Interviewer: The target is a putative DNA-binding protein from the TACK group: MLEVQPPISRFFPFPQSNRAPIYLEPAELEALRLVDLEGLSQEDAGERMKVSRGTVWRLLQSARKKVVQALTEGRPIFINP

The starting binder is an antibody Fv: VH: EVQLVESGGGLVQPGGSLRLSCAASGFILSLYYMHWVRQAPGKGLEWVAGIYSYTGYTYYADSVKGRFTISADTSKNTAYLQMNSLRAEDTAVYYCARRSMGPYPDLDYWGQGTLVTVSS VL: DIQMTQSPSSLSASVGDRVTITCRASQFIRYANVAWYQQKPGKAPKLLIYGVSNLQSGVPSRFSGSGSGTDFTLTISSLQPEDFATYYCQQYYENRYTFGQGTKVEIK

Predicted starting complex, target first:
Amino acid sequence: MLEVQPPISRFFPFPQSNRAPIYLEPAELEALRLVDLEGLSQEDAGERMKVSRGTVWRLLQSARKKVVQALTEGRPIFINP
Amino acid sequence: EVQLVESGGGLVQPGGSLRLSCAASGFILSLYYMHWVRQAPGKGLEWVAGIYSYTGYTYYADSVKGRFTISADTSKNTAYLQMNSLRAEDTAVYYCARRSMGPYPDLDYWGQGTLVTVSS
Amino acid sequence: DIQMTQSPSSLSASVGDRVTITCRASQFIRYANVAWYQQKPGKAPKLLIYGVSNLQSGVPSRFSGSGSGTDFTLTISSLQPEDFATYYCQQYYENRYTFGQGTKVEIK
Repeated sequence: MLEVQPPISRFFPFPQSNRAPIYLEPAELEALRLVDLEGLSQEDAGERMKVSRGTVWRLLQSARKKVVQALTEGRPIFINP
Repeated sequence: EVQLVESGGGLVQPGGSLRLSCAASGFILSLYYMHWVRQAPGKGLEWVAGIYSYTGYTYYADSVKGRFTISADTSKNTAYLQMNSLRAEDTAVYYCARRSMGPYPDLDYWGQGTLVTVSS
Repeated sequence: DIQMTQSPSSLSASVGDRVTITCRASQFIRYANVAWYQQKPGKAPKLLIYGVSNLQSGVPSRFSGSGSGTDFTLTISSLQPEDFATYYCQQYYENRYTFGQGTKVEIK
């Protein structure tokens, strides 16, 4: 099987601070992309991700909270593979 | 309700091999970073290896690179540590630990540990 | 790799004392993620503090964390009998963890 290395993504507030980053996990980002960007239902996203709809819901709750926290607190968002 | 149970420890000769298991319950293991952390008798904690099954990426301490392999079987909700070319300094209690899904990369749940003794 | 050096390696204290344990990184950590763990003999470590200063759920408020850059501190404001244990700092960088050597807190 082919192994794919996703890029490391880091988003910084302006002006930049030394506050601890928020770590957004790849599975959380994929849930956001499928549901919030691509418009899939949580059930359809679950099928793509090979997890339950309930797991997609939990990933979305965590991911949305993290993004809002980073934006409101002016903290970096780090996404490691 | 989250639980991690390590098994597979024991006595092994130098140069030998051993495979540790970390059976997870109360969460879907493949959605979390999973780690092995060891503690030599009377010594401190040392991170050994990590895996994120969703991406398939693995990470190793320099002290074990090339000798240890971390893996996971999502159908069994279990992580593994294959230890080859074992040395006396690998003698330790091996803990399985889960990385929190929260905003910080803390290790929030740990198993009870399994003892590996490498001795002639 | 970033090494974490704890001090002191051990200390003796009385119930009610204020205890301070420090952890020093070998390099400046601009975006530090430092956690603190408590370990009692024969038991797995238990998370106390994460993200430098955030108290884990169920951990008493007498525990606190602070620090930045190279220097990080765990403080127990009023030591209790159940706090006699070994304490470890831990930093995280790019999917790797590094622990301090530990600080054993003993009854005086």

Where does it sit?

Designer: Across the target's Ala20 to Ala27 stretch, reaching Lys66 and loops near both termini. All structures and binding outcomes here are computed predictions, not measurements. Numbering is sequential along each chain; antibody residues are marked heavy or light, and the rest are the target's.

Interviewer: What about methionine in place of heavy Tyr57 and arginine in place of light Tyr92?

Designer: The heavy tyrosine hydrogen-bonds to the Val4 and Gln5 backbone; the light one touches Tyr23 and bonds to Asn80. This variant is a far poorer predicted binder. No reliable pose emerges, perhaps because two aromatic supports vanish together.

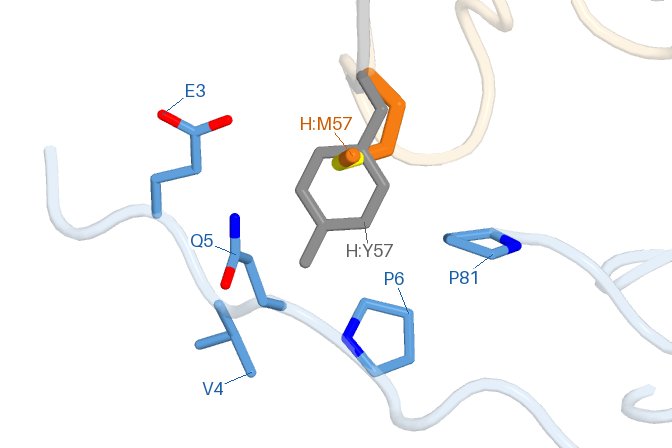
Methionine in place of heavy Tyr57, overlaid on the earlier pose near Val4 and Gln5, with the old side chain gray, the new orange and target residues blue. Only one of the repeated predictions is pictured each time, with dashes for its possible hydrogen bonds; a bond that most other predictions lack is treated as absent in the text.

Interviewer: And serine in place of heavy Pro103?

Designer: The proline rests against Ile22 and pairs backbones with Tyr23. The predicted effect is positive, making this the baseline, the design we build on. Serine keeps both contacts and adds a hydrogen bond to Gln69, which probably explains the gain.

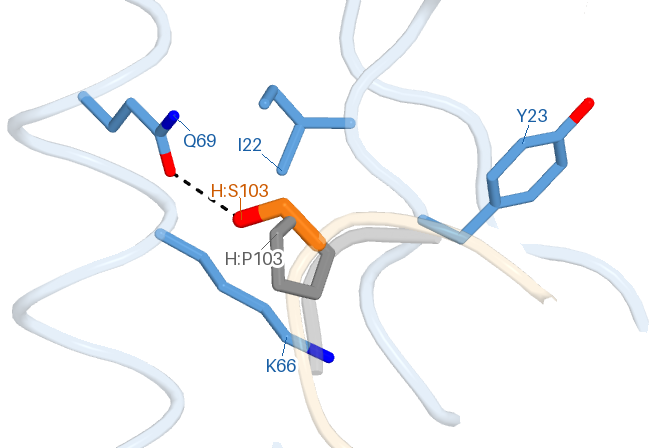
Serine in place of heavy Pro103, near Ile22, Tyr23 and Gln69.

Interviewer: Phenylalanine in place of heavy Tyr54, with leucine in place of light Tyr93?

Designer: The former tyrosine touches Pro26, Ala27 and Met49; the latter has no stable partner. Predicted binding is similar, so the baseline stays. Phenylalanine keeps those contacts and adds Glu30, suggesting the hydroxyl is dispensable. Leucine remains unengaged.

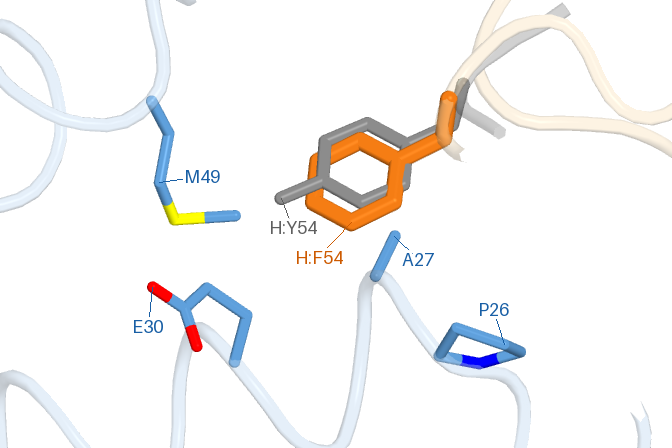
Phenylalanine in place of heavy Tyr54, near Ala27, Glu30 and Met49.

Interviewer: Leucine, methionine and glycine in place of heavy Ile28, Ser30 and Met101, plus aspartate in place of light Tyr93?

Designer: Heavy Ile28 grazes Thr55 and Arg58, heavy Met101's backbone bonds to Lys66, and the others lack lasting contacts. This is a better predicted binder and becomes the baseline. Glycine retains the bond, while the other newcomers only brush the target. No single mutation can take credit.

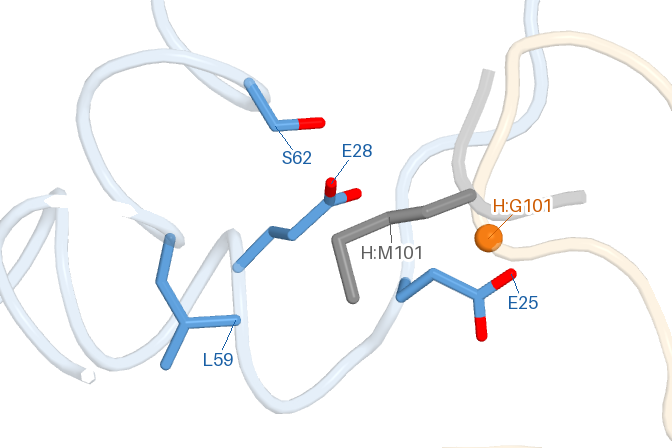
Glycine in place of heavy Met101, near Glu25, Glu28 and Leu59.

Interviewer: Leucine in place of light Ile29?

Designer: The isoleucine makes no persistent target contact. The predicted effect is neutral, and the baseline stands. Leucine makes none either, presumably explaining the indifference.

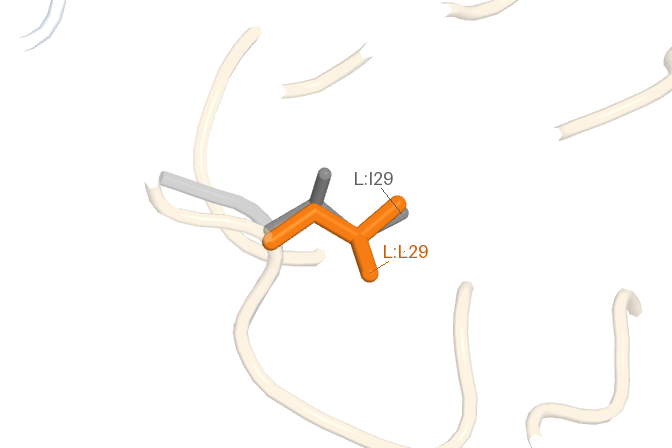
Leucine in place of light Ile29, with no target residue nearby.

Interviewer: Tryptophan in place of heavy Tyr57?

Designer: That tyrosine now lies against Pro6. Predicted binding hardly moves, so tyrosine stays. The larger ring also reaches Pro26 and Pro81, apparently without net benefit.

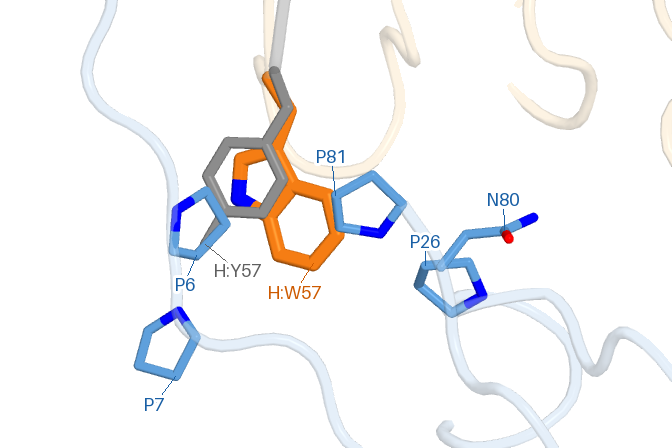
Tryptophan in place of heavy Tyr57, near Pro6, Pro26 and Pro81.

Interviewer: Phenylalanine in place of light Glu94?

Designer: The glutamate forms a salt bridge with Arg10. The variant is a comparable predicted binder and isn't kept. Phenylalanine leans on Pro7 and Arg10, so packing may compensate, or the bridge may matter little.

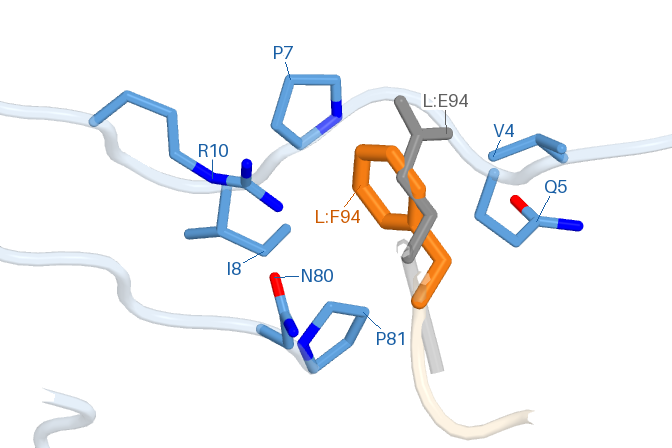
Phenylalanine in place of light Glu94, near Pro7 and Arg10.

Interviewer: Valine, lysine and phenylalanine in place of heavy Leu31, Tyr52 and Tyr104, with phenylalanine in place of light Tyr31?

Designer: The leucine only skims the target. The tyrosines hydrogen-bond to Ala27's backbone, Arg75 and Gln16, respectively. The predicted effect is strongly negative, and the baseline holds. There is no dependable pose; losing three hydroxyls is one possible cause.

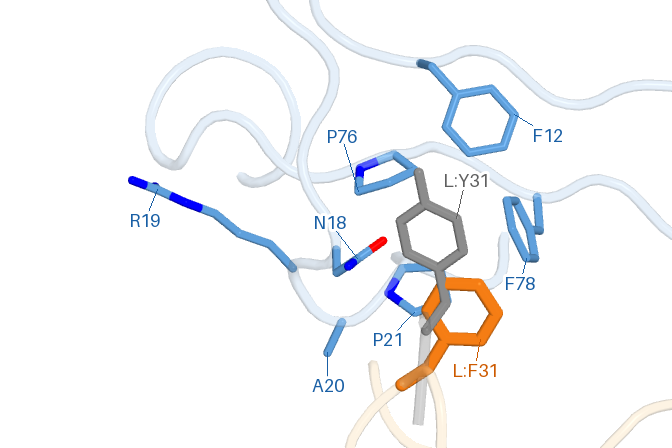
Phenylalanine in place of light Tyr31, near Phe12, Pro21 and Phe78.

Interviewer: Isoleucine and aspartate in place of light Arg30 and Glu94?

Designer: Arginine hydrogen-bonds to Asn18, and glutamate pairs with Arg10. A better predicted binder results, and both mutations join the baseline. Isoleucine just grazes Arg19, aspartate has no regular partner, and light Tyr31 loses Gln16, Asn18 and Pro76. The contacts don't explain this gain.

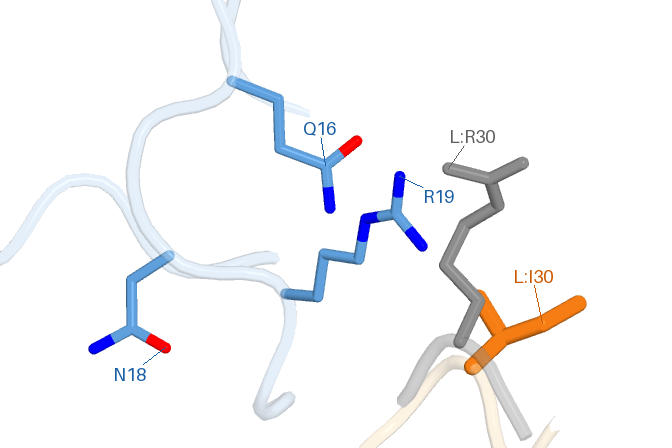
Isoleucine in place of light Arg30, near Asn18 and Arg19.

Interviewer: Tyrosine in place of heavy Gly101?

Designer: Glycine's backbone bonds to Lys66. The predicted effect is sharply negative, so glycine stays. Tyrosine keeps that bond and meets Glu25, Glu28 and Leu59, but heavy Ser103 loses Gln69. A rigid ring may distort the loop where flexible methionine could fit.

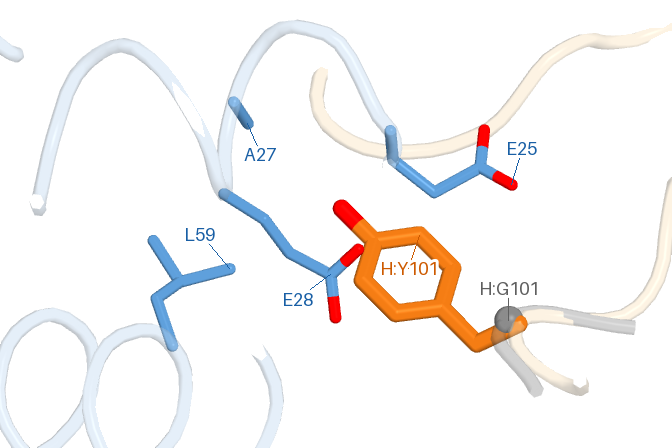
Tyrosine in place of heavy Gly101, near Glu25, Glu28 and Leu59.

Interviewer: Histidine in place of heavy Tyr52, and valine in place of light Tyr31?

Designer: The heavy tyrosine covers Pro26 and bonds to Ala27; the light one nestles among Phe12, Pro21 and Phe78. This much poorer predicted binder is dropped. Histidine keeps only Pro26, valine only Pro21, the pose shifts, and the Gln69 bond disappears. The replacements may lack the necessary reach.

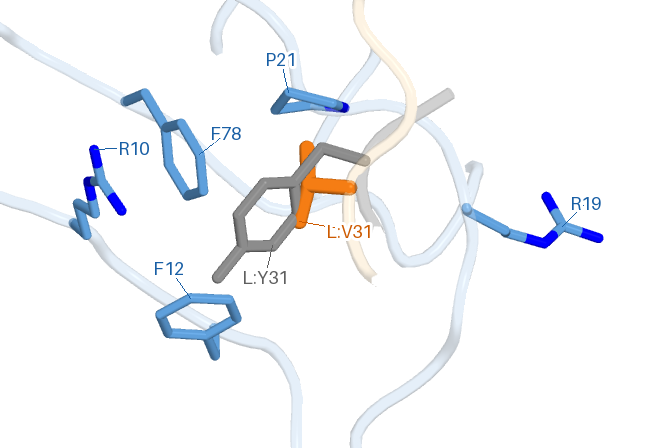
Valine in place of light Tyr31, near Phe12, Pro21 and Phe78.

Interviewer: Serine in place of heavy Gly102?

Designer: This glycine also bonds to Lys66. Predicted binding is essentially unchanged, and glycine remains. Serine preserves the bond, probably because it needs only backbone atoms.

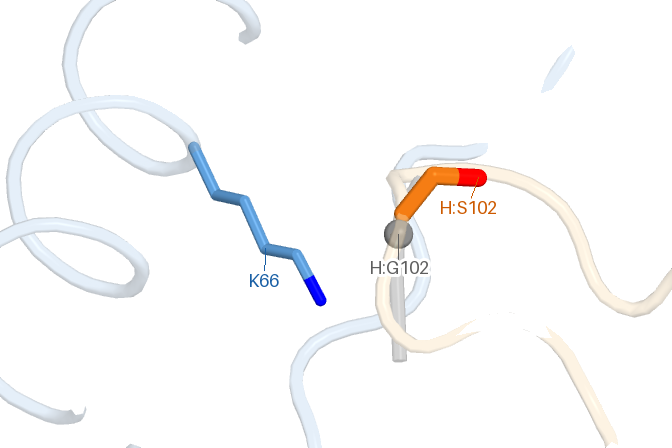
Serine in place of heavy Gly102, near Lys66.

Interviewer: Tyrosine in place of heavy Leu28, isoleucines in place of heavy Gly101 and Pro105, and arginine in place of light Asn95?

Designer: In order, the originals brush Thr55, bond to Lys66, and touch Tyr23 and Pro81. The variant is a far poorer predicted binder and is discarded. Without a trustworthy pose the cause is uncertain, though branched isoleucines might reshape the heavy CDR3 loop.

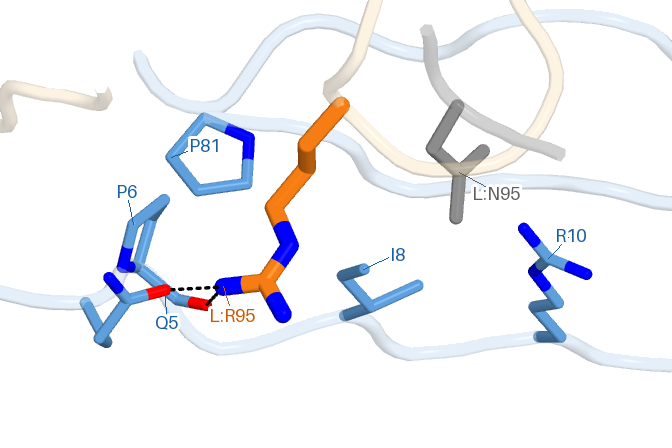
Arginine in place of light Asn95, near Arg10 and Pro81.

Interviewer: Asparagine and histidine in place of heavy Tyr33 and Arg99?

Designer: Tyrosine lies over Glu25 and Pro26, while arginine forms a salt bridge with Glu25. A large negative predicted effect leaves the baseline standing. Asparagine hydrogen-bonds to Glu25, histidine scarcely reaches it, and heavy Tyr52 leaves Pro26 and Ala27. A neutral bond seemingly cannot replace ring and charge together.

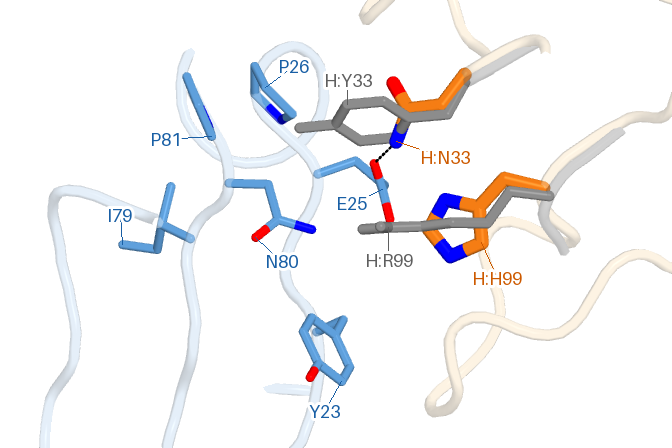
Asparagine and histidine in place of heavy Tyr33 and Arg99, near Glu25 and Pro26.

Interviewer: Phenylalanine and histidine in place of heavy Leu31 and Tyr54, with leucines in place of heavy Arg99 and Ser103?

Designer: The first two border Ala27, arginine pairs with Glu25, and serine bonds to Tyr23 and Gln69. The predicted effect is strongly negative; nothing carries forward. No convincing pose appears, plausibly because leucine side chains offer neither charge nor hydrogen bonds.

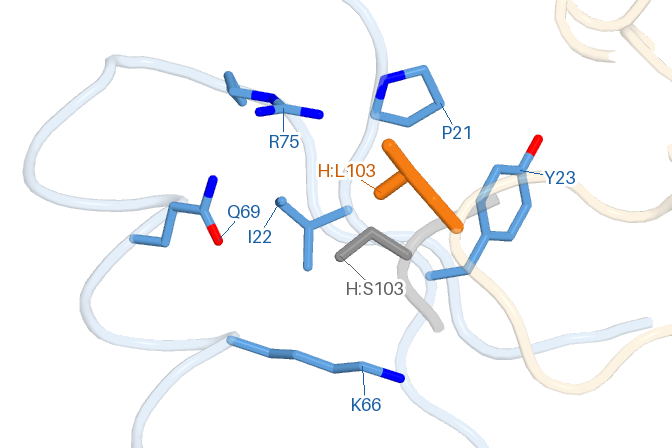
Leucine in place of heavy Ser103, near Ile22, Tyr23 and Gln69.

Interviewer: Serine in place of heavy Tyr33, phenylalanines in place of heavy Tyr59 and Tyr104, and isoleucine in place of light Tyr31?

Designer: These tyrosines respectively meet Glu25 and Pro26, Pro6 and Pro81, Arg75, and the Phe12 patch. This is a much poorer predicted binder, so the baseline remains. Isoleucine holds its patch, but serine disengages, the phenylalanines lose Pro6 and Arg75, and heavy Tyr52 loses its Ala27 bond. The losses probably add up.

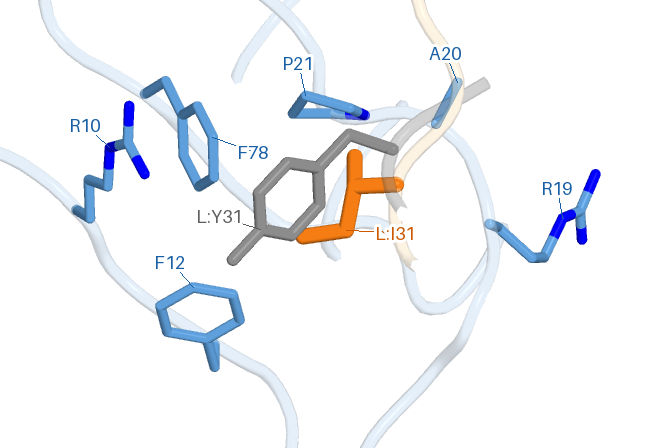
Isoleucine in place of light Tyr31, near Phe12, Pro21 and Phe78.

Interviewer: Which design comes out best?

Designer: The one with heavy Leu28, Met30, Gly101 and Ser103, and light Ile30, Asp93 and Asp94. It has a confidently modelled interface and is a far better predicted binder than the start: VH: EVQLVESGGGLVQPGGSLRLSCAASGFLLMLYYMHWVRQAPGKGLEWVAGIYSYTGYTYYADSVKGRFTISADTSKNTAYLQMNSLRAEDTAVYYCARRSGGSYPDLDYWGQGTLVTVSS VL: DIQMTQSPSSLSASVGDRVTITCRASQFIIYANVAWYQQKPGKAPKLLIYGVSNLQSGVPSRFSGSGSGTDFTLTISSLQPEDFATYYCQQYDDNRYTFGQGTKVEIK

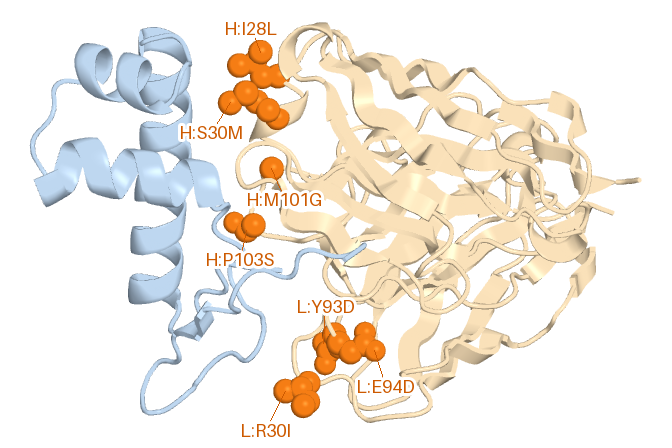
The final complex, target pale blue and binder pale orange, with mutated side chains as orange spheres.

Interviewer: What does this target want from a binder?

Designer: The predictions favor a heavy CDR3 whose backbone meets Lys66 and Tyr23, with a small polar side chain at heavy 103 for Gln69, the only gain isolated to one mutation. Around Glu25 to Ala27, they favor positive charge at heavy 99, tyrosines at heavy 33 and 52, and an aromatic ring at heavy 54. Further tyrosines serve Pro6 from heavy 57 and 59, Arg75 from heavy 104, Tyr23 from light 92, and the hydrophobic Phe12 patch from light 31, though that evidence comes mostly from combined mutations.

Light 29, 93 and 94 look tolerant. The predictions argue against a bulky ring at heavy 101, stripping several interface tyrosines together, and assuming that more contacts mean a better design.